The chemical problem with this site on the ASCH domain-containing protein from Xanthomonadaceae was its mixed character. Strands carrying nonpolar side chains ran into loops with charged groups and exposed backbone, and a helical minibinder had to suit both. The structures here were all modeled, so read each binding effect as a prediction, never a measurement.

Target: MNLETPLLGFTNPQFHTGRNTSVRRGDRWHEAAQAHIEQGAGRYSEPLPLLTELRRFDTLTPADLRDEHDPACRTPEGLLAVMQRLYPGFQADETVTLVHFQWMPST

Starting binder, 92 residues: QEEEKREKAAAIRRLLLENIEFGIAAMASILRRYRRRRRRRRYHHEEEEEEEEDEEEEVDEEAVRRKIRRVRRAALANIRALLRRFYAIMNA

Modelled complex:
């Protein structure tokens, strides 16, 4: 796998039509221009463009999170709980990357 | 019947516009990062008299062009798929 077309992984790969947002710990995804989107069962999409943005977690607003595919992550409080569950010791002042992509079902 | 076709076409048109806007934004973001790196190099030409490009942080312009081309290709593929769906709806 090269850095130009990485795989954006999802435990529950259910996406809505249009813009989707996924928040990732750190800055690993900041420079990614496109990715395959994981769809489950070993399937993945064709490369999709990414729009990325580095943020401090504690600057995130509900507007920043409205397109999160997971409803639990569409508020800063809900997202913090999810991040802390996934990453014990996650702090609200940490850097995260907002990763955006456009989804079209039946591809 | 005719109203349902119009609603489906309007939804596809909205998705088309969103995908175009998203593709433009993604490419602009790549260019903005590239310009920021280049501007840092030019920021020193005021009084530093440092004419030479700093080799410690090289900017691979070919890599930037490749990123833009890949994003454009992916965005255009999505746009074409939406246009096909639009025409299929209008011809149904």

The binder met the target with helices 1 and 3. Each variant was made from, and compared with, the best design so far, which I'll call the template.

## Variant 1: V71Y

The V71Y variant's affinity was estimated to be far lower than the template's. Binder Val71, on helix 3, had rested against target Ala33 and Pro49. With tyrosine, no reliable complex emerged, so the ring was probably too bulky for that spot.

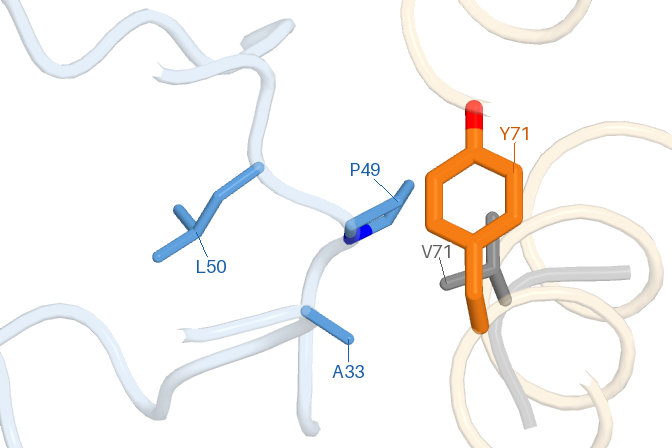
V71Y beside target Ala33, Pro49 and Leu50, with the old side chain gray, the new one orange and target residues blue. The close-ups each come from a single predicted structure, whose polar contacts are dashed; the text goes by what most predictions agree on, which may be fewer bonds.

## Variant 2: F22Y

F22Y was flagged as sharply down in predicted affinity. Binder Phe22, on helix 1, had nestled among target Pro49, Leu50, Leu51, His100, Phe101 and Gln102. One added hydroxyl left the binding mode uncertain, suggesting a snug site with no room or partner for that polar group.

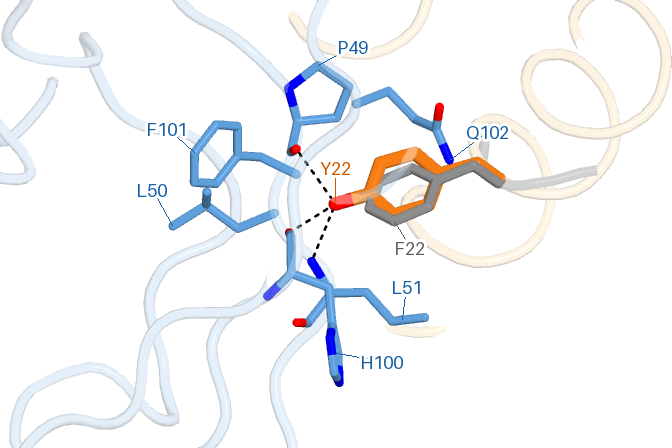
F22Y with target Pro49 to Leu51 and His100 to Gln102.

## Variant 3: N19T

N19T on the target was a probable improvement. This helix 1 position lay against target Gln102 both before and after, so the contacts did not explain the gain. Thr19 went into the template.

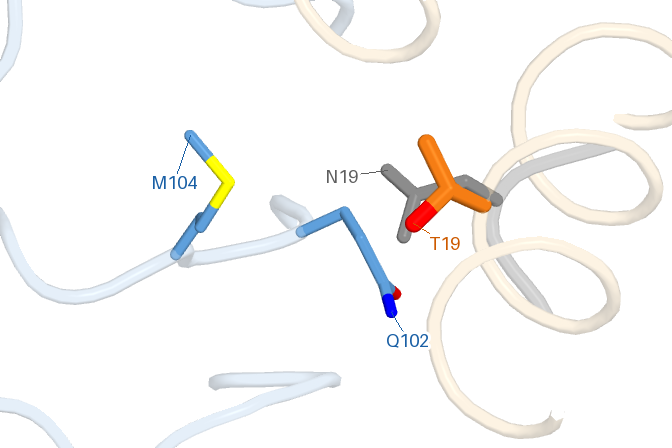
N19T near target Gln102 and Met104.

## Variant 4: E18N+A25W+A26N+I30M

Affinity for E18N+A25W+A26N+I30M was estimated to be well below the template's, with no dependable pose. On helix 1, Glu18 had grazed target Gln102, Ala25 and Ala26 had skimmed the target strand around Leu51, and Ile30 had touched target Ala33. Enlarging both alanines may have crowded the strand, but no substitution was tested alone.

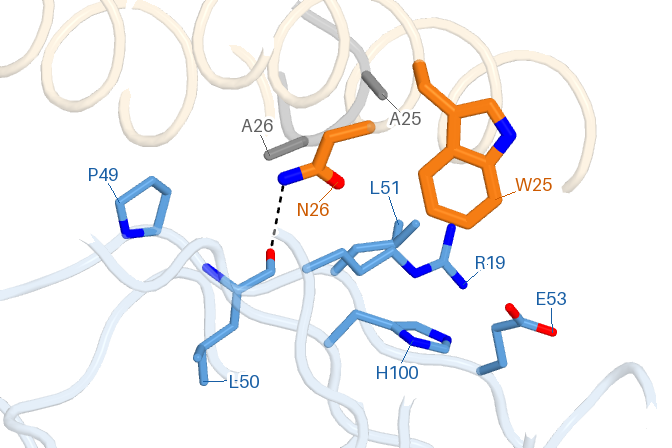
A26N and A25W near target Pro49, Leu50, Leu51 and His100.

## Variant 5: A63R+R70Q

A63R+R70Q came out ahead in predicted affinity. On helix 3, position 70 traded a salt bridge with target Glu4 for packing against target Gln34, while position 63 made no persistent contact as either residue. Binder Arg33 gained a salt bridge to target Glu31, and binder Ala81 lost touch with target Met104. Neither substitution could be credited separately, and both were kept.

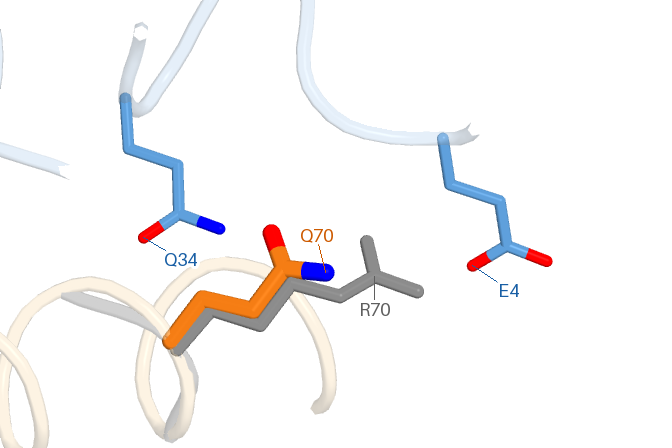
R70Q with target Glu4 and Gln34.

## Variant 6: F22Y+R33K+N78Y+R85Y

F22Y+R33K+N78Y+R85Y was a probable severe impairment, and the binder found no convincing placement. Beyond the Phe22 site, it altered binder Arg33 at target His30, Glu31 and Thr52, and binder Asn78 and Arg85 near target Met104. F22Y had been this damaging alone, so the result said little about the others.

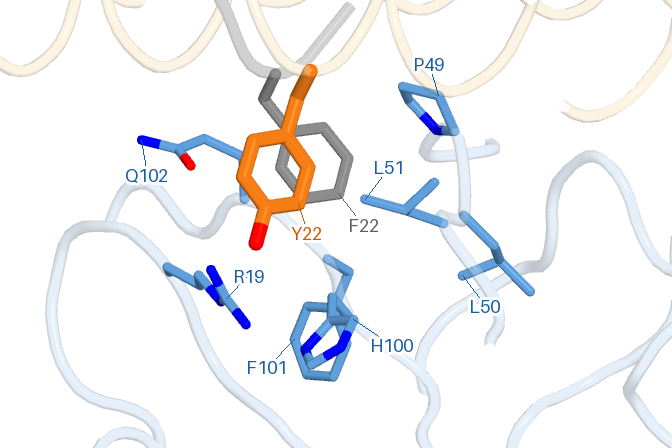
F22Y among target Arg19, Pro49 to Leu51 and His100 to Gln102.

## Variant 7: R33K

The R33K variant's affinity was estimated to be higher than the template's. The helix 1 arginine had touched target His30, paired with Glu31 and hydrogen-bonded to Thr52. Lysine gave up the salt bridge, kept the rest, and added hydrogen bonds to the backbone of target His30 and Thr52. Its compact ammonium group plausibly fitted between those carbonyls better than a flat guanidinium. Lys33 was carried forward.

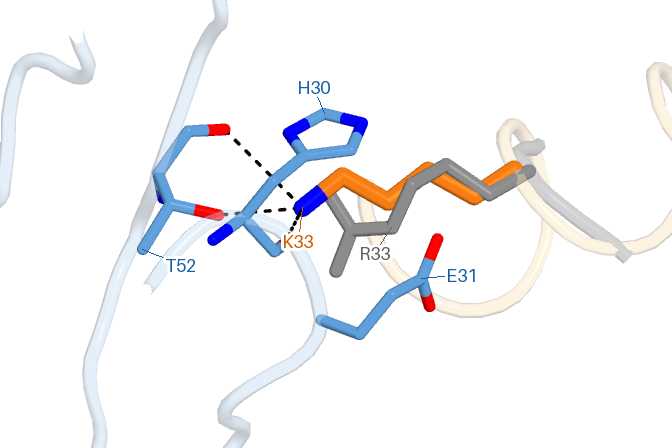
R33K with target His30, Glu31 and Thr52.

## Variant 8: E18D+F22L+K33A+V71A

Predicted affinity fell steeply for E18D+F22L+K33A+V71A, which had no trustworthy pose. Every side chain got smaller, removing the binder's aromatic ring at 22, its hydrogen-bonding amine at 33 and some bulk against target Ala33 and Pro49. The Glu18 contacts had been only marginal. The damage could not be apportioned.

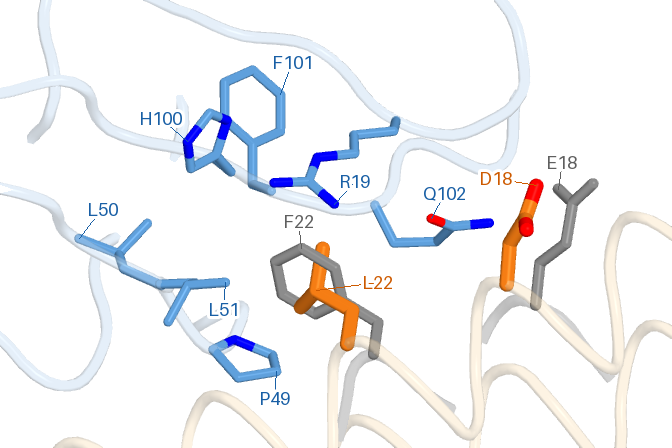
F22L and E18D near target Arg19, Pro49, Leu51, His100 and Gln102.

## Variant 9: V71I

V71I looked like a wash for predicted binding. Isoleucine covered target Ala33 and Pro49 as valine had, and binder Phe22 picked up target Arg19. The spot apparently had room for one extra carbon, though not for tyrosine's ring. The template kept valine.

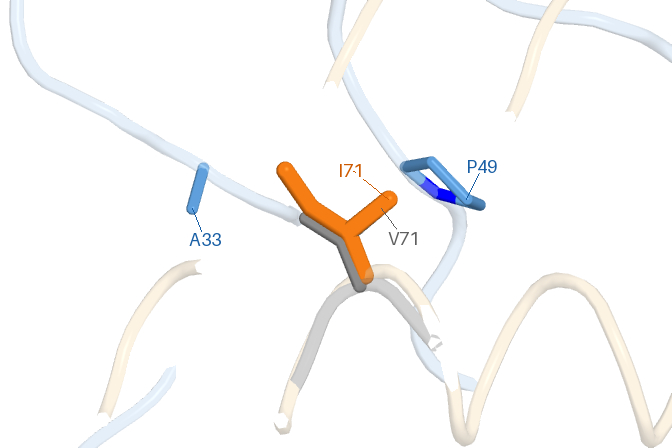
V71I against target Ala33 and Pro49.

## Variant 10: E18R+F22L+Q70L+A74V

The estimated affinity of E18R+F22L+Q70L+A74V was much lower than the template's. Binder Leu22 held target Pro49, His100 and Phe101 but lost Leu50, Leu51 and Gln102. Binder Arg18 only brushed target Gln102, Leu70 stayed on target Gln34, and Val74 added target Pro47 to its Leu48 and Pro49 contacts. An underfilled site at 22 was my leading suspect, though it was not isolated.

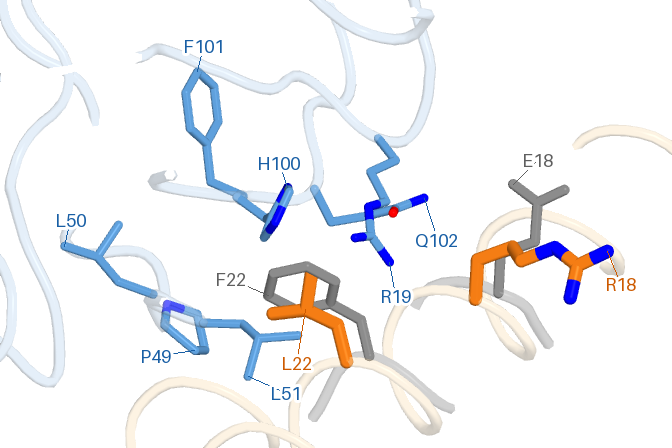
F22L and E18R with target Pro49 to Leu51 and His100 to Gln102.

## Variant 11: K67A+Q70I

K67A+Q70I registered a drop in predicted affinity. Binder Lys67, on helix 3, had bound target Glu31 through both a salt bridge and a backbone hydrogen bond, while leaning on target Ala33. Alanine touched only target Met1, and binder Ile70 remained on target Gln34. Binder Lys33 also lost its backbone bond to target Thr52. Weaker polar attachment was a likely cause, although Q70I may have contributed.

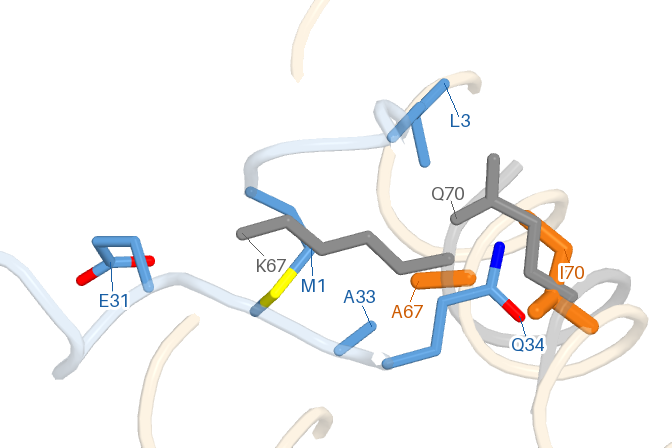
K67A and Q70I with target Met1, Glu31, Ala33 and Gln34.

## Variant 12: F22K+A26T+K67R+N78Q

F22K+A26T+K67R+N78Q on the target meant a probable heavy loss, with no well-defined complex. Burying a charge where binder Phe22 had sat would be costly and might have sufficed. That obscured any effect of binder Thr26 near target Leu51, Arg67 near target Glu31 or Gln78 near target Leu48.

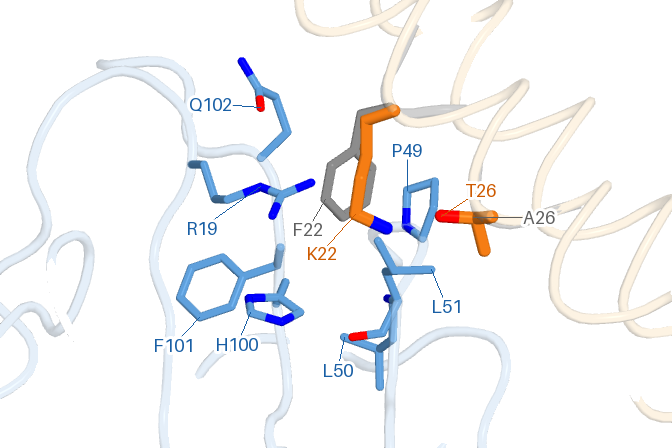
F22K and A26T, laid onto the earlier design's pose, near target Pro49, Leu51, His100 and Phe101.

## Variant 13: A81K

The A81K variant's affinity was estimated to be close to the template's. Both residues at this helix 3 position touched target Met104, and the new charge found no partner. The position seemed to tolerate a long side chain, but the substitution was not kept.

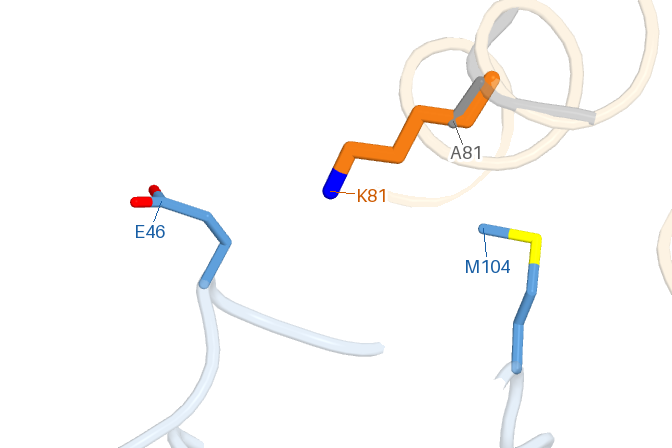
A81K near target Glu46 and Met104.

## Variant 14: F22Q+K33T

F22Q+K33T was marked far down in predicted affinity, and its docking was unresolved. Glutamine put a polar amide in place of the binder's well-packed ring, and threonine replaced the lysine that had reached target His30 and Thr52. Either could have been responsible.

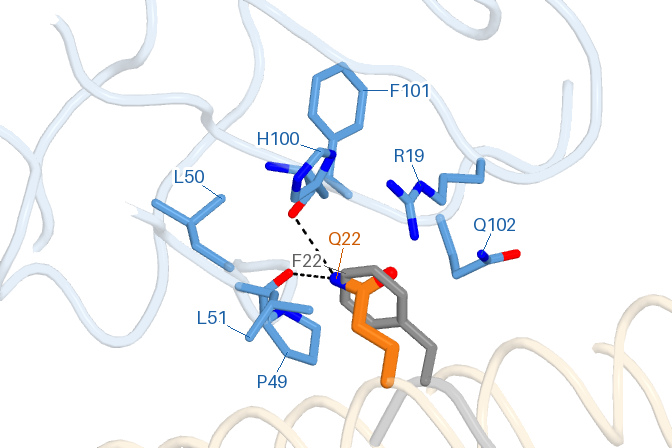
F22Q with target Pro49 to Leu51 and His100 to Gln102.

## Variant 15: K33T

K33T alone was a probable major impairment. Binder Thr33 made no lasting target contact, so the hydrogen bonds to target His30 and Thr52 were gone. A new contact between binder Asn78 and target Met104 did not compensate. Threonine was presumably too short for a job that lysine, and less well arginine, could do.

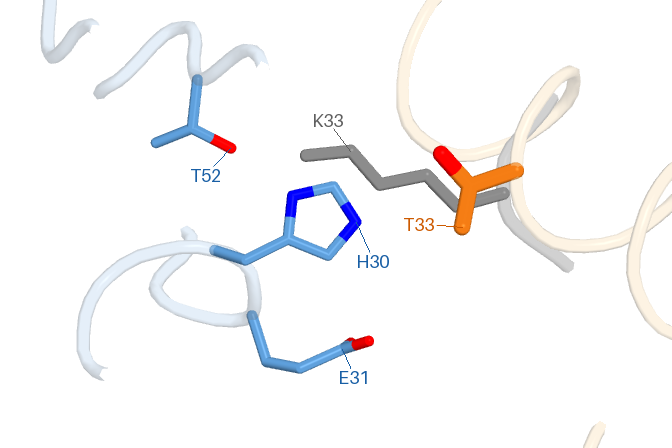
K33T with target His30, Glu31 and Thr52.

## Variant 16: N78Y

The N78Y variant's affinity was estimated to be far below the template's. On helix 3, Asn78 had only skimmed target Leu48, Pro49 and Met104. Tyrosine lay against target Gln102, Trp103 and Met104 and hydrogen-bonded to the backbone of the latter pair, while binder Ala74 lost target Leu48. The richer contacts did not explain the drop. Perhaps the ring disturbed the seating of the helix.

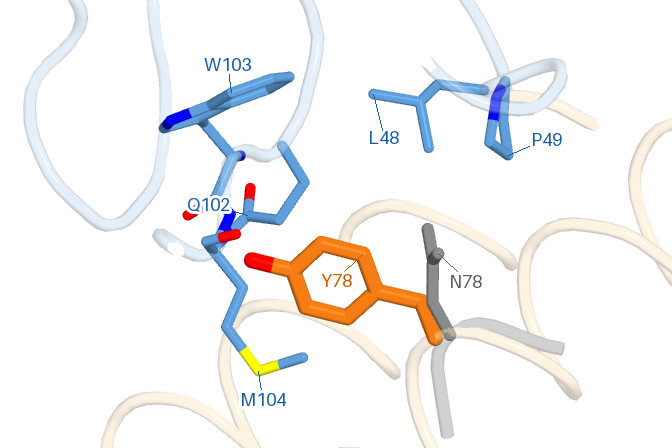
N78Y among target Leu48, Pro49, Gln102, Trp103 and Met104.

## Variant 17: R85Q

R85Q read as flat in predicted affinity. Binder Arg85, late in helix 3, had hydrogen-bonded to the backbone of target Pro105 and Thr107, whereas glutamine merely brushed Pro105. Those bonds to the target's tail may have been worth little, or were offset by new packing from binder Leu15, Thr19 and Ile30. Arginine stayed.

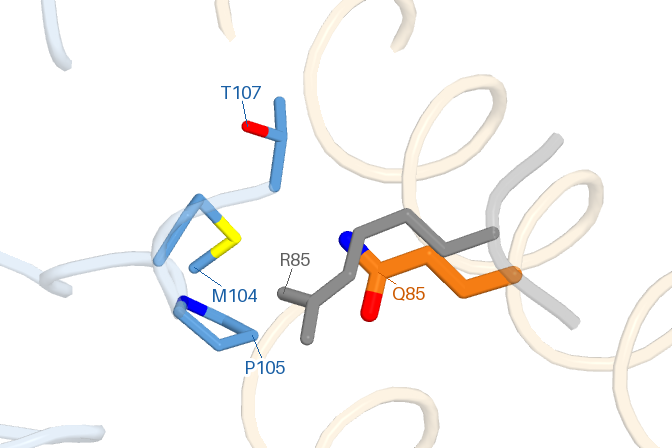
R85Q near target Met104, Pro105 and Thr107.

## Variant 18: E18S+Q70H

E18S+Q70H was a probable impairment. Binder Ser18 gained a hydrogen bond to target Gln102, and binder His70 bonded to target Gln34 while reaching Pro47 and Pro49. However, binder Lys33 and Lys67 lost their backbone bonds to target Thr52 and Glu31, respectively. The new interactions may have come at the expense of more valuable ones.

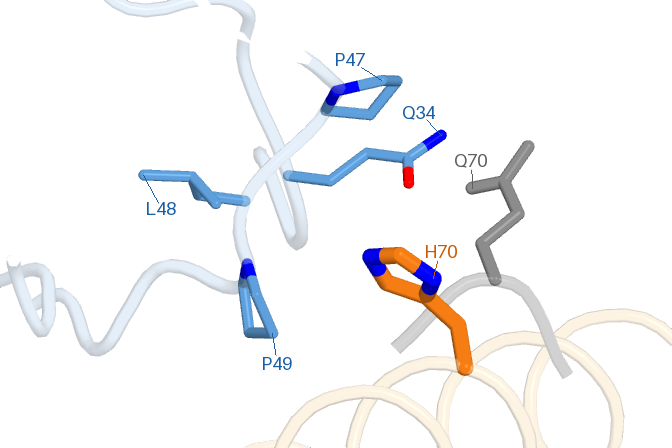
Q70H with target Gln34, Pro47, Leu48 and Pro49.

## Variant 19: L15N+I30Q+N78Q+A81R

Affinity for L15N+I30Q+N78Q+A81R was estimated to be higher than the template's, and all four substitutions were kept. On helix 1, Asn15 gave up leucine's contact with target Thr17, stayed on Met104 and hydrogen-bonded to the Trp103 backbone. Binder Gln30 replaced a faint touch on target Ala33 with bonds to the backbone of Glu31 and Ala32. On helix 3, Gln78 lay against target Leu48 and bonded to the Gln102 backbone, while Arg81 moved from target Met104 to Glu46.

Binder Arg63 now formed a salt bridge with target Glu31, and binder Lys67 lost its own. Pairing amides with exposed backbone was a plausible source of the gain, but no single substitution could claim it.

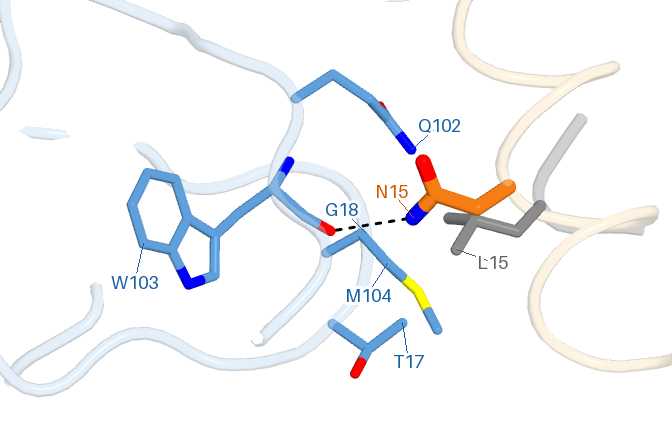
L15N near target Thr17, Gly18, Gln102, Trp103 and Met104.

## What the target asked of a binder

The best design overall was variant 19, carrying L15N+N19T+I30Q+R33K+A63R+R70Q+N78Q+A81R. Its modeled interface was confident, and its predicted binding was far better than the starting binder's.

Final binder: QEEEKREKAAAIRRNLLETIEFGIAAMASQLRKYRRRRRRRRYHHEEEEEEEEDEEEEVDEERVRRKIRQVRRAALAQIRRLLRRFYAIMNA

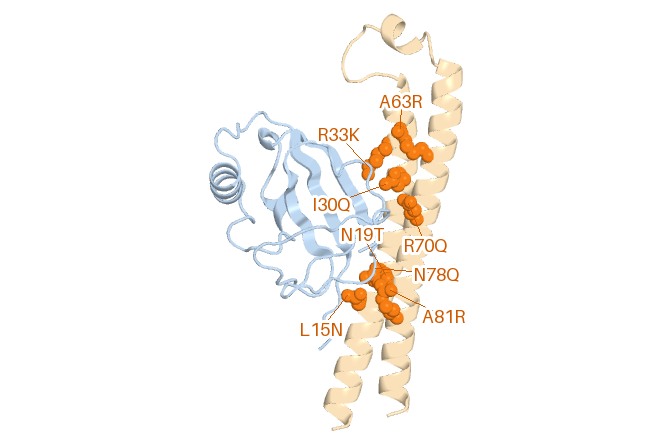
The whole final complex, with the target pale blue, the binder pale orange and side chains that differ from the start as orange spheres.

The predictions favored phenylalanine at binder position 22, seated among target Pro49 to Leu51, His100 and Phe101. Every variant that replaced it fared far worse, although only tyrosine was tried alone. Nearby, they favored a modest aliphatic residue at binder position 71, valine or isoleucine, and threonine over asparagine at 19.

On the polar side, they favored lysine at binder position 33, bonding to target His30 and Thr52, and probably Lys67 at the target's Glu31 backbone. Amides at binder positions 15, 30 and 78 that reached target backbone were supported as a group with Arg81, and Gln70 only together with Arg63. Binder positions 81 and 85 appeared more forgiving.

The things to avoid, by these predictions, were tyrosine at binder positions 22, 71 or 78, a short side chain at 33, and extra contacts gained at the cost of the lysines' backbone hydrogen bonds.